# Mutating a minibinder against a Polaribacter DUF6973 domain-containing protein

Target, a DUF6973 domain-containing protein from Polaribacter: MSFKEIIKTIKIGQFKQLVIWFFKHPFFLVSAVFATLQTLKIAQKEFPNIHGNHNKANAFRHALWNILIAKKCRIFSDNLNKVVNWTTTFTDWHEDFVINDELPRLMDLHNNAVGRKLFLAWKDEKTKTIAKLLKMELTNAKLIITKEGFNGVNNNSLVFLE

Starting minibinder: SALTRDELVRVAKIFAFQLSTDDNDGDYSEDDKREAMRALRDLVRSIARKPTLEAKLRAIALFFILAVEAAEEHANASDDD

Predicted starting complex, target first:
């Protein structure tokens, strides 16, 4: 996955907000961009065969994305609340521009939030270790078929569709 | 002073190196980090002075392109001992 491919996914409305963030939060925005690139590279390495596990791969990618954004933002800020709040704001903004049915959107928001909780537990671990731990968390992930399926899922467990 | 391509390249390389290091690579000092943060603030200020939104967007895009290219070069070179 190249930077050129990532740019192609950026919509015109996203450009306006990214410009605002470049001037208001340049360090956090730069961190989020590099975290996104690293997430895509790791996810492609960990899930090279998309036929068998692509929905679990999506859950892995969303959780890792939030972990790495927060981890890179810590380079520039020791304030865990600020780092987590920025990560929430950035990833929620992205999910608002994705055209999805309601259930896939709820799944992605849930896995983003799980990732931010896992960051708090794993914040001092190396990225390679985090990727291993996160793959182990996928063995506990819950299959969601309907919106009502979320009623039994706690905020520490990843979810996937299929 | 005026924002040049060489200055964009310099700042982009500093940040690519800073953000490519996984945790405690050990070769980038706190003074280097402080200098990188100052350089990015100066770059942001320089881009804000450009006369049109289009000029600002082009400079921002160029910065990120250069930073990503530099990070990819560093990642390829750092598979050594």
């Amino acid at each position: 996955m190249s930077f050129k491919e990532i740019i192609k996914t950026i919509k015109i409305g996203q450009f306006k907000q990214l410009v605002i963030w470049f001037f208001k939060h340049p360090f956090f925005l730069v961190s989020a961009v590099f975290a996104t690139l690293q997430t895509l590279k790791i996810a492609q390495k960990e899930f090279p065969n998309i036929h068998g596990n692509h929905n679990k791969a999506n859950a892995f990618r969303h959780a890792l994305w939030n972990i790495l954004i927060a981890k890179k933002c810590r380079i520039f800020s020791d304030n865990l609340n600020k780092v987590v709040n920025w990560t929430t704001t950035f990833t929620d903004w992205h999910e608002d521009f994705v055209i999805n049915d309601e259930l896939p959107r709820l799944m992605d928001l849930h896995n983003n939030a799980v990732g931010r909780k896992l960051f708090l537990a794993w914040k001092d671990e190396k990225t390679k270790t985090i990727a291993k731990l996160l793959k182990m968390e996928l063995t506990n992930a819950k299959l969601i078929i309907t919106k009502e399926g979320f009623n039994g899922v706690n905020n520490n467990s990843l979810v996937f569709l299929e | 002073s005026a924002l040049t391509r060489d200055e964009l390249v310099r700042v982009a390389k500093i940040f690519a190196f800073q953000l490519s290091t996984d945790d405690n690579d050990g070769d980038y000092s706190e003074d280097d980090k402080r200098e990188a943060m100052r350089a990015l603030r100066d770059l942001v200020r320089s881009i804000a002075r450009k006369p049109t939104l289009e000029a600002k967007l082009r400079a921002i895009a160029l910065f990120f392109i250069l930073a990503v290219e530099a990070a990819e070069e560093h990642a390829n070179a750092s598979d050594d001992d």

Every structure and binding outcome here came from computation rather than experiment.

## Trial 1: V44F+V68M

We began with binder Val44, in the second helix, which rested against target Phe22, Phe23 and Pro26, and binder Val68, in the third, which touched target Phe3 and Leu37.

The V44F+V68M variant's predicted engagement with the target faded sharply. No reliable pose emerged. Either larger side chain may have crowded its hydrophobic site, and we kept neither.

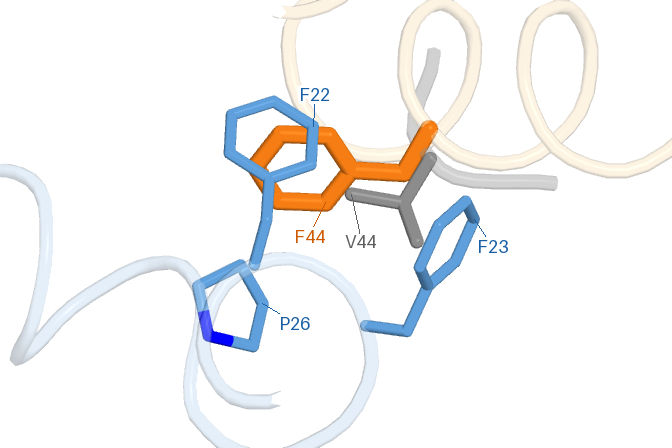
V44F beside target Phe22, Phe23 and Pro26, with the old side chain gray, the new one orange and target residues blue. Here and below, any dashes link polar atoms that lie close in one sampled model; only those that persist from model to model count as bonds in the text.

## Trial 2: D22E+D23Y

In the binder's first helix, Asp22 hydrogen-bonded to target Thr127, while Asp23 had no lasting contact.

Relative to the parent sequence, D22E+D23Y made the predicted interaction stronger, and both mutations were carried forward. Neither new residue held the target steadily, but binder Asp25 now met target Lys126 and hydrogen-bonded to the Thr127 backbone. The benefit may therefore have been indirect.

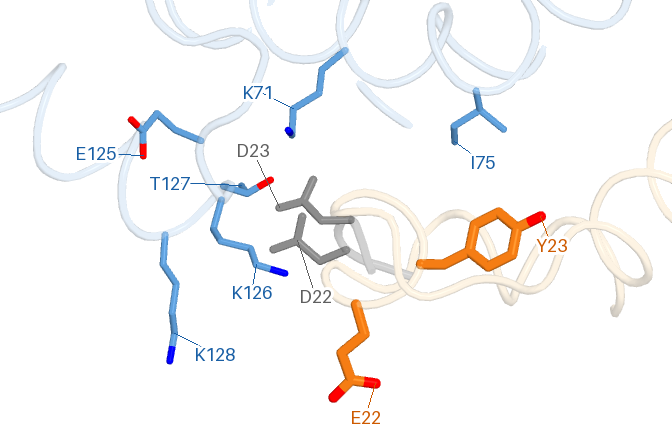
D22E+D23Y near target Ile75, Lys126, Thr127 and Lys128.

## Trial 3: N24E+E69Y

Binder Asn24 only grazed target Gln38, Lys72 and Thr127, and binder Glu69 formed a salt bridge with target Lys4.

What N24E+E69Y produced was much weaker predicted binding. The complex could not be modelled with confidence. Either the new charge at 24 or the tyrosine at 69 could have been responsible.

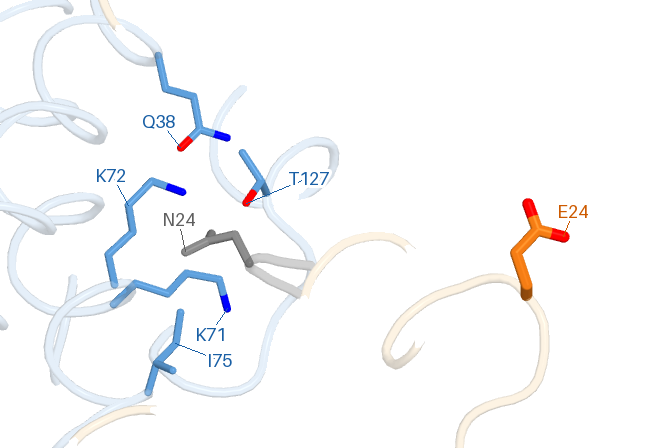
N24E, laid onto the parent's pose, near target Gln38, Lys72 and Thr127.

## Trial 4: N24D+F64D

Here the same lightly engaged Asn24 changed along with binder Phe64, which lay among target Phe3, Phe22, Leu29, Val30 and Val33.

This variant's modelled engagement fell away steeply, leaving no dependable pose. Burying a carboxylate among hydrophobic residues is costly, which made F64D the natural suspect, although adding an acid at 24 had now accompanied two large losses.

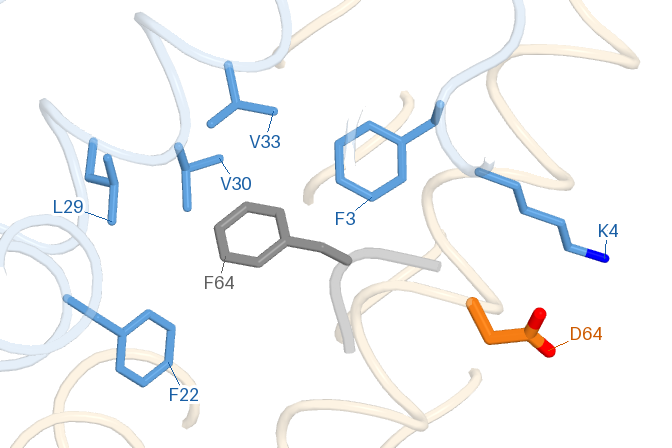
F64D, laid onto the parent's pose, among target Phe3, Phe22, Leu29, Val30 and Val33.

## Trial 5: F15Q+V44F

Binder Phe15, in the first helix, leaned on target Val30, and binder Val44 still sat against target Phe22, Phe23 and Pro26.

Against the parent sequence, F15Q+V44F made the predicted interaction far weaker. No convincing pose appeared. A second loss with V44F suggested that a ring was too bulky there, though polar glutamine may also have suited target Val30 poorly.

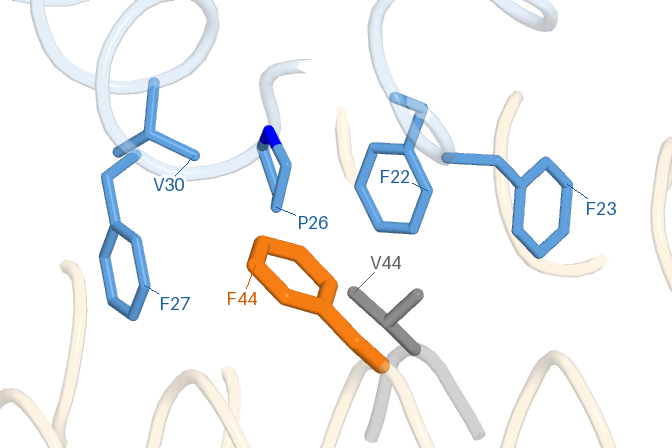
V44F with target Phe22, Phe23, Pro26, Phe27 and Val30.

## Trial 6: F15W+E69R

Next came binder Phe15 again, still on target Val30, together with binder Glu69, the partner of target Lys4.

F15W+E69R gave tighter predicted binding and became the parent sequence. Binder Trp15 spread across target Phe27, Val30, Phe34 and Phe76, while Arg69 found no steady partner. The broader ring plausibly covered more hydrophobic surface, though its effect was not isolated. The salt bridge appeared dispensable, as did the contacts of binder Phe64 and Val68 with target Phe3, which also disappeared.

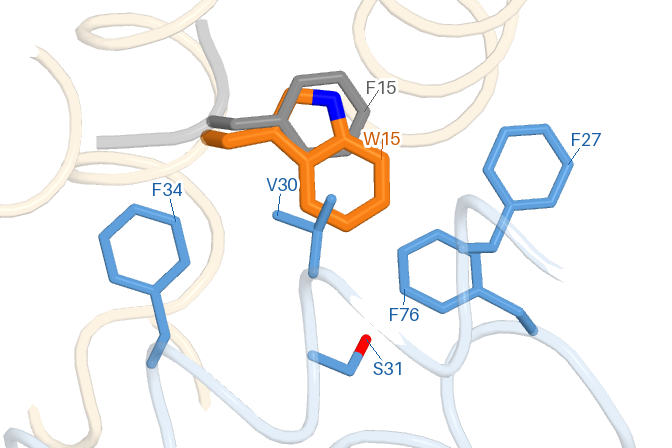
F15W beside target Phe27, Val30, Phe34 and Phe76.

## Trial 7: V44I+L53P

Binder Val44 faced target Phe22, Phe23 and Pro26, whereas binder Leu53, in the third helix, had no regular contact.

The V44I+L53P variant's predicted engagement intensified, so we carried both forward. Ile44 kept valine's partners, and Pro53 stayed off the target. The pose shifted: binder Phe17 reached target Ile75, binder Gln18 met target Val30 and Phe34, and binder Trp15 retained only target Phe34. Isoleucine may have filled the site without a ring's bulk, or proline may have reshaped its helix.

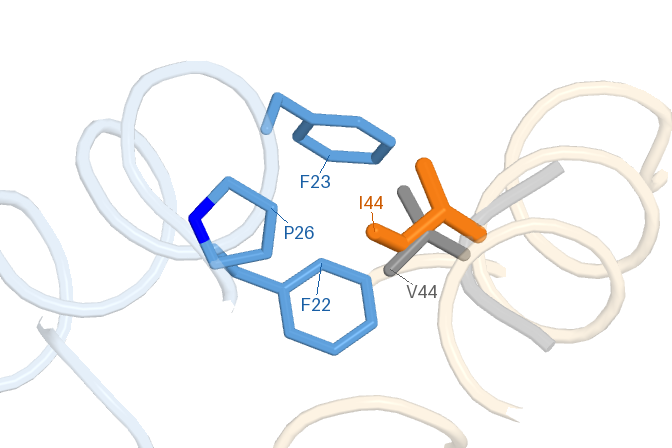
V44I against target Phe22, Phe23 and Pro26.

## Trial 8: I60V+F64L

In the binder's third helix, Ile60 contacted target Phe15, Val19, Phe22 and Phe23, and Phe64 now contacted target Leu18, Leu29 and Val33.

Compared with the parent sequence, I60V+F64L greatly weakened the predicted interaction. No trustworthy pose remained. Shrinking side chains one helical turn apart may have left the hydrophobic interface underfilled.

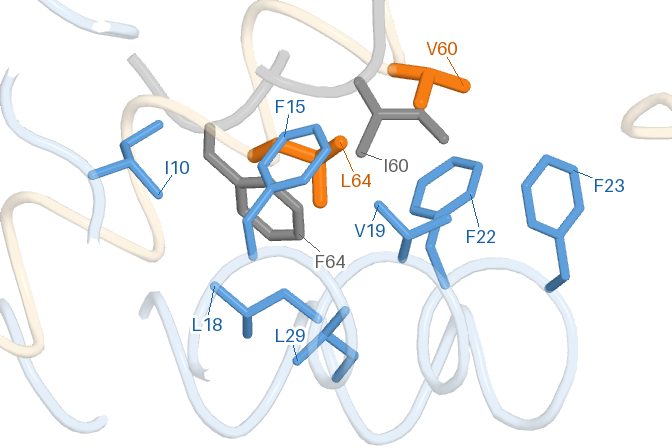
I60V+F64L near target Phe15, Leu18, Val19, Phe22, Phe23 and Leu29.

## Trial 9: D32S+I44V

Binder Asp32, in the second helix, had no persistent contact, while binder Ile44 lay against target Phe22, Phe23 and Pro26.

What D32S+I44V produced was far weaker modelled binding. The pose moved, neither new residue held the target, and binder Gln18 and Thr21 lost hydrogen bonds to target Lys72. Valine had served in earlier parents, so perhaps the newer arrangement needed isoleucine's extra reach; Ser32 could also have contributed.

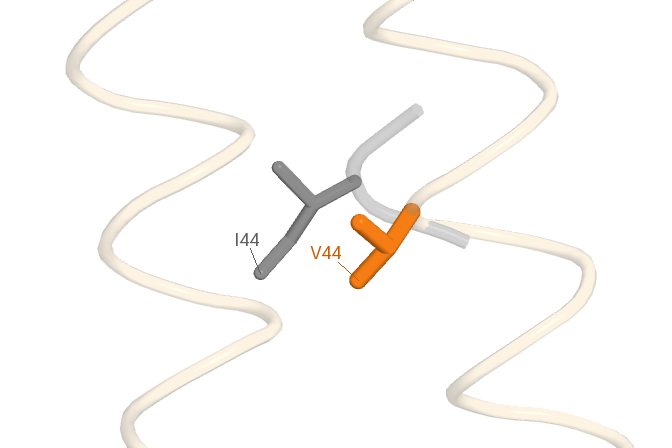
I44V, with the old binder laid onto the new pose and no target residue close enough to draw.

## Trial 10: R38E+F64L

Binder Arg38, in the second helix, had no stable partner on the target, and binder Phe64 touched target Leu18, Leu29 and Val33.

This variant's predicted engagement remained about steady, and the parent sequence stayed. Glu38 made no lasting contact, while Leu64 settled against target Phe15 and Leu18. Leucine apparently preserved enough hydrophobic packing, pointing to I60V, alone or in combination, as the trouble in trial 8.

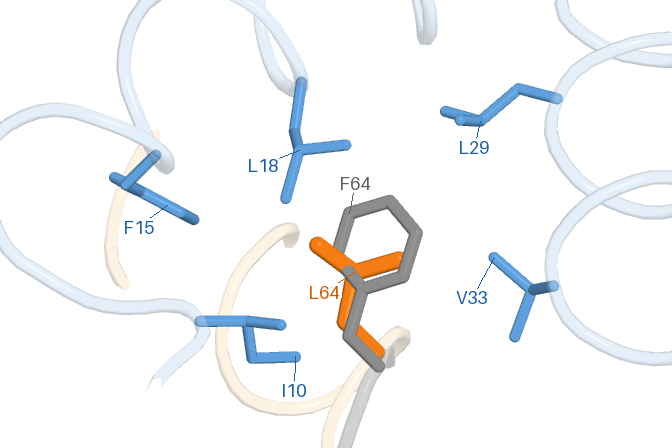
F64L among target Phe15, Leu18, Leu29 and Val33.

## Trial 11: I44V+I65V

We returned to binder Ile44, on target Phe22, Phe23 and Pro26, now paired with binder Ile65, which had no steady target contact.

Relative to the parent sequence, I44V+I65V made the predicted interaction much weaker. No credible pose was found. This second loss with I44V strengthened the case for isoleucine, although trimming Ile65 might have disturbed the binder's own packing.

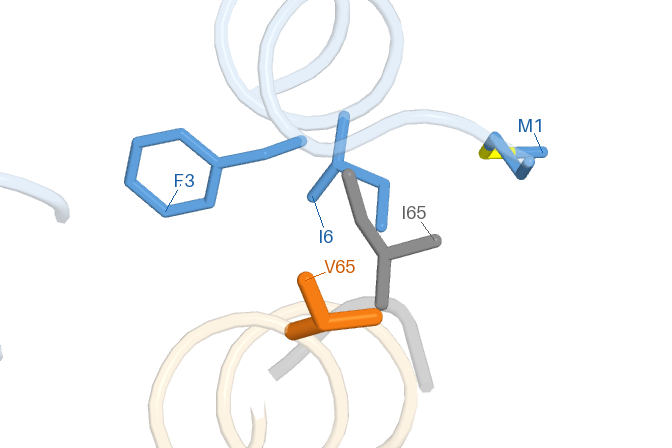
I65V near target Met1, Phe3 and Ile6.

## Trial 12: L57E+F64L

Binder Leu57, in the third helix, rested on target Phe15 and Val19, and binder Phe64 on target Leu18, Leu29 and Val33.

L57E+F64L yielded much weaker predicted binding, without a reliable pose. Since F64L had been tolerated in trial 10, the likelier cause was glutamate's charge against a nonpolar patch.

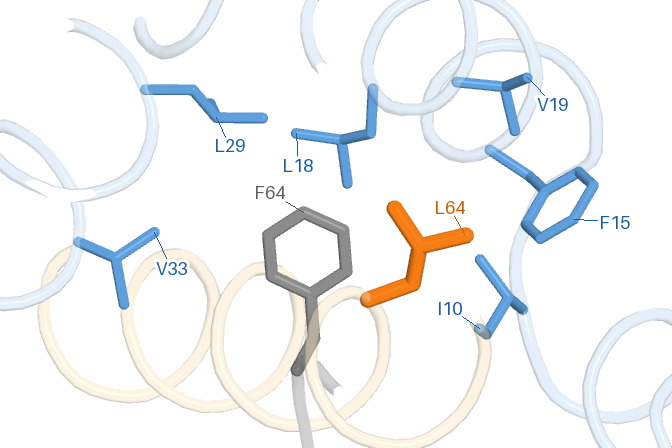
F64L with target Phe15, Leu18, Val19, Leu29 and Val33.

## Trial 13: D27S+L57F

Binder Asp27, in a loop, formed a salt bridge with target Lys126, while binder Leu57 touched target Phe15 and Val19.

The D27S+L57F variant's computed engagement dropped sharply, and its placement was uncertain. Serine could not preserve the salt bridge, and phenylalanine may have fitted leucine's space poorly; we could not separate the two.

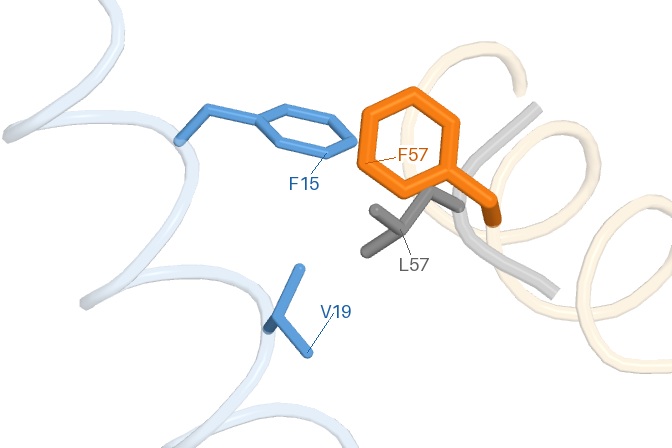
L57F beside target Phe15 and Val19.

## Trial 14: A48E+A61R

Binder Ala48, in the second helix, just brushed target Phe23, and binder Ala61, in the third, touched target Phe15.

Against the parent sequence, A48E+A61R made the modelled interaction far weaker. Both new residues met those same rings, but the pose shifted. Binder Trp15 regained target Phe27, Val30 and Phe76, while binder Phe17 left target Ile75 and binder Gln18 left target Val30 and Phe34. The longer, charged side chains probably displaced the binder.

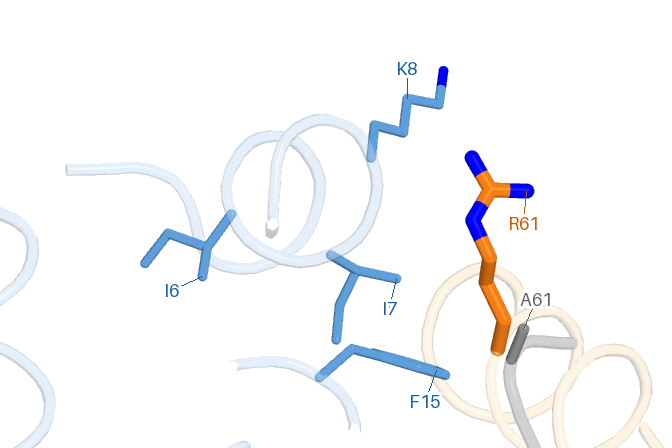
A61R near target Ile6, Ile7, Lys8 and Phe15.

## Trial 15: F17T+F63V

Binder Phe17, in the first helix, lay against target Ile75, and binder Phe63, in the third, against target Phe22 and Val30.

What F17T+F63V produced was far weaker predicted binding. No pose could be trusted. Both mutations replaced rings with short branched side chains, likely sacrificing hydrophobic contact.

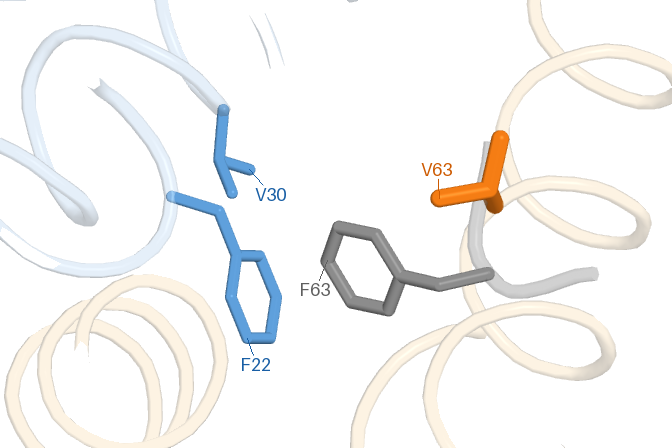
F63V, laid onto the parent's pose, beside target Phe22 and Val30.

## What the predictions favored

The best design came from trial 7 and carried F15W+D22E+D23Y+V44I+L53P+E69R. Its predicted binding far exceeded that of the starting design, and its interface was modelled confidently.

Final sequence: SALTRDELVRVAKIWAFQLSTEYNDGDYSEDDKREAMRALRDLIRSIARKPTPEAKLRAIALFFILAVRAAEEHANASDDD

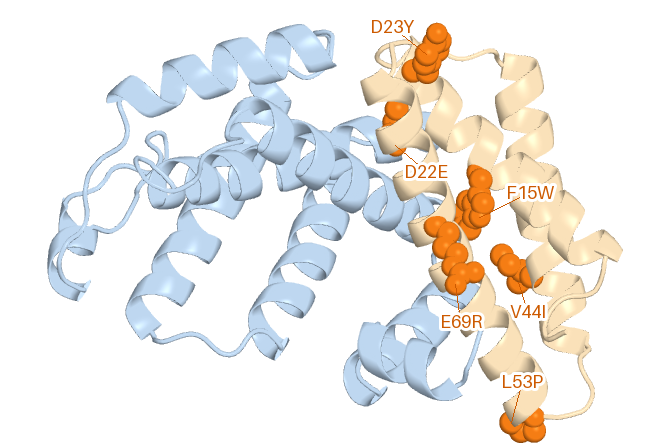
The final complex, with the target pale blue, the binder pale orange and side chains differing from the start as orange spheres.

Because mutations came in pairs, individual preferences remained inferences. Above all, the predictions favored closely fitted hydrophobic side chains. Binder Ile44 and Ile60 covered target Phe22 and Phe23, while binder Leu57 and the small Ala61 met target Phe15. Binder position 64, facing target Leu18, accepted phenylalanine or leucine. Aromatic residues suited binder positions 15, 17 and 63, against target Phe34, Ile75 and Phe22 respectively.

Around that core, the favored design used polar partners: binder Gln18, Thr21 and Glu22 for target Lys72, and binder Asp25 and Asp27 for the region around target Lys126.

The predictions argued against charges at binder positions 48, 57, 61 and 64, acids at 24, phenylalanine at 44 or 57, and, in the final arrangement, shrinking 44, 60 or 63 to valine.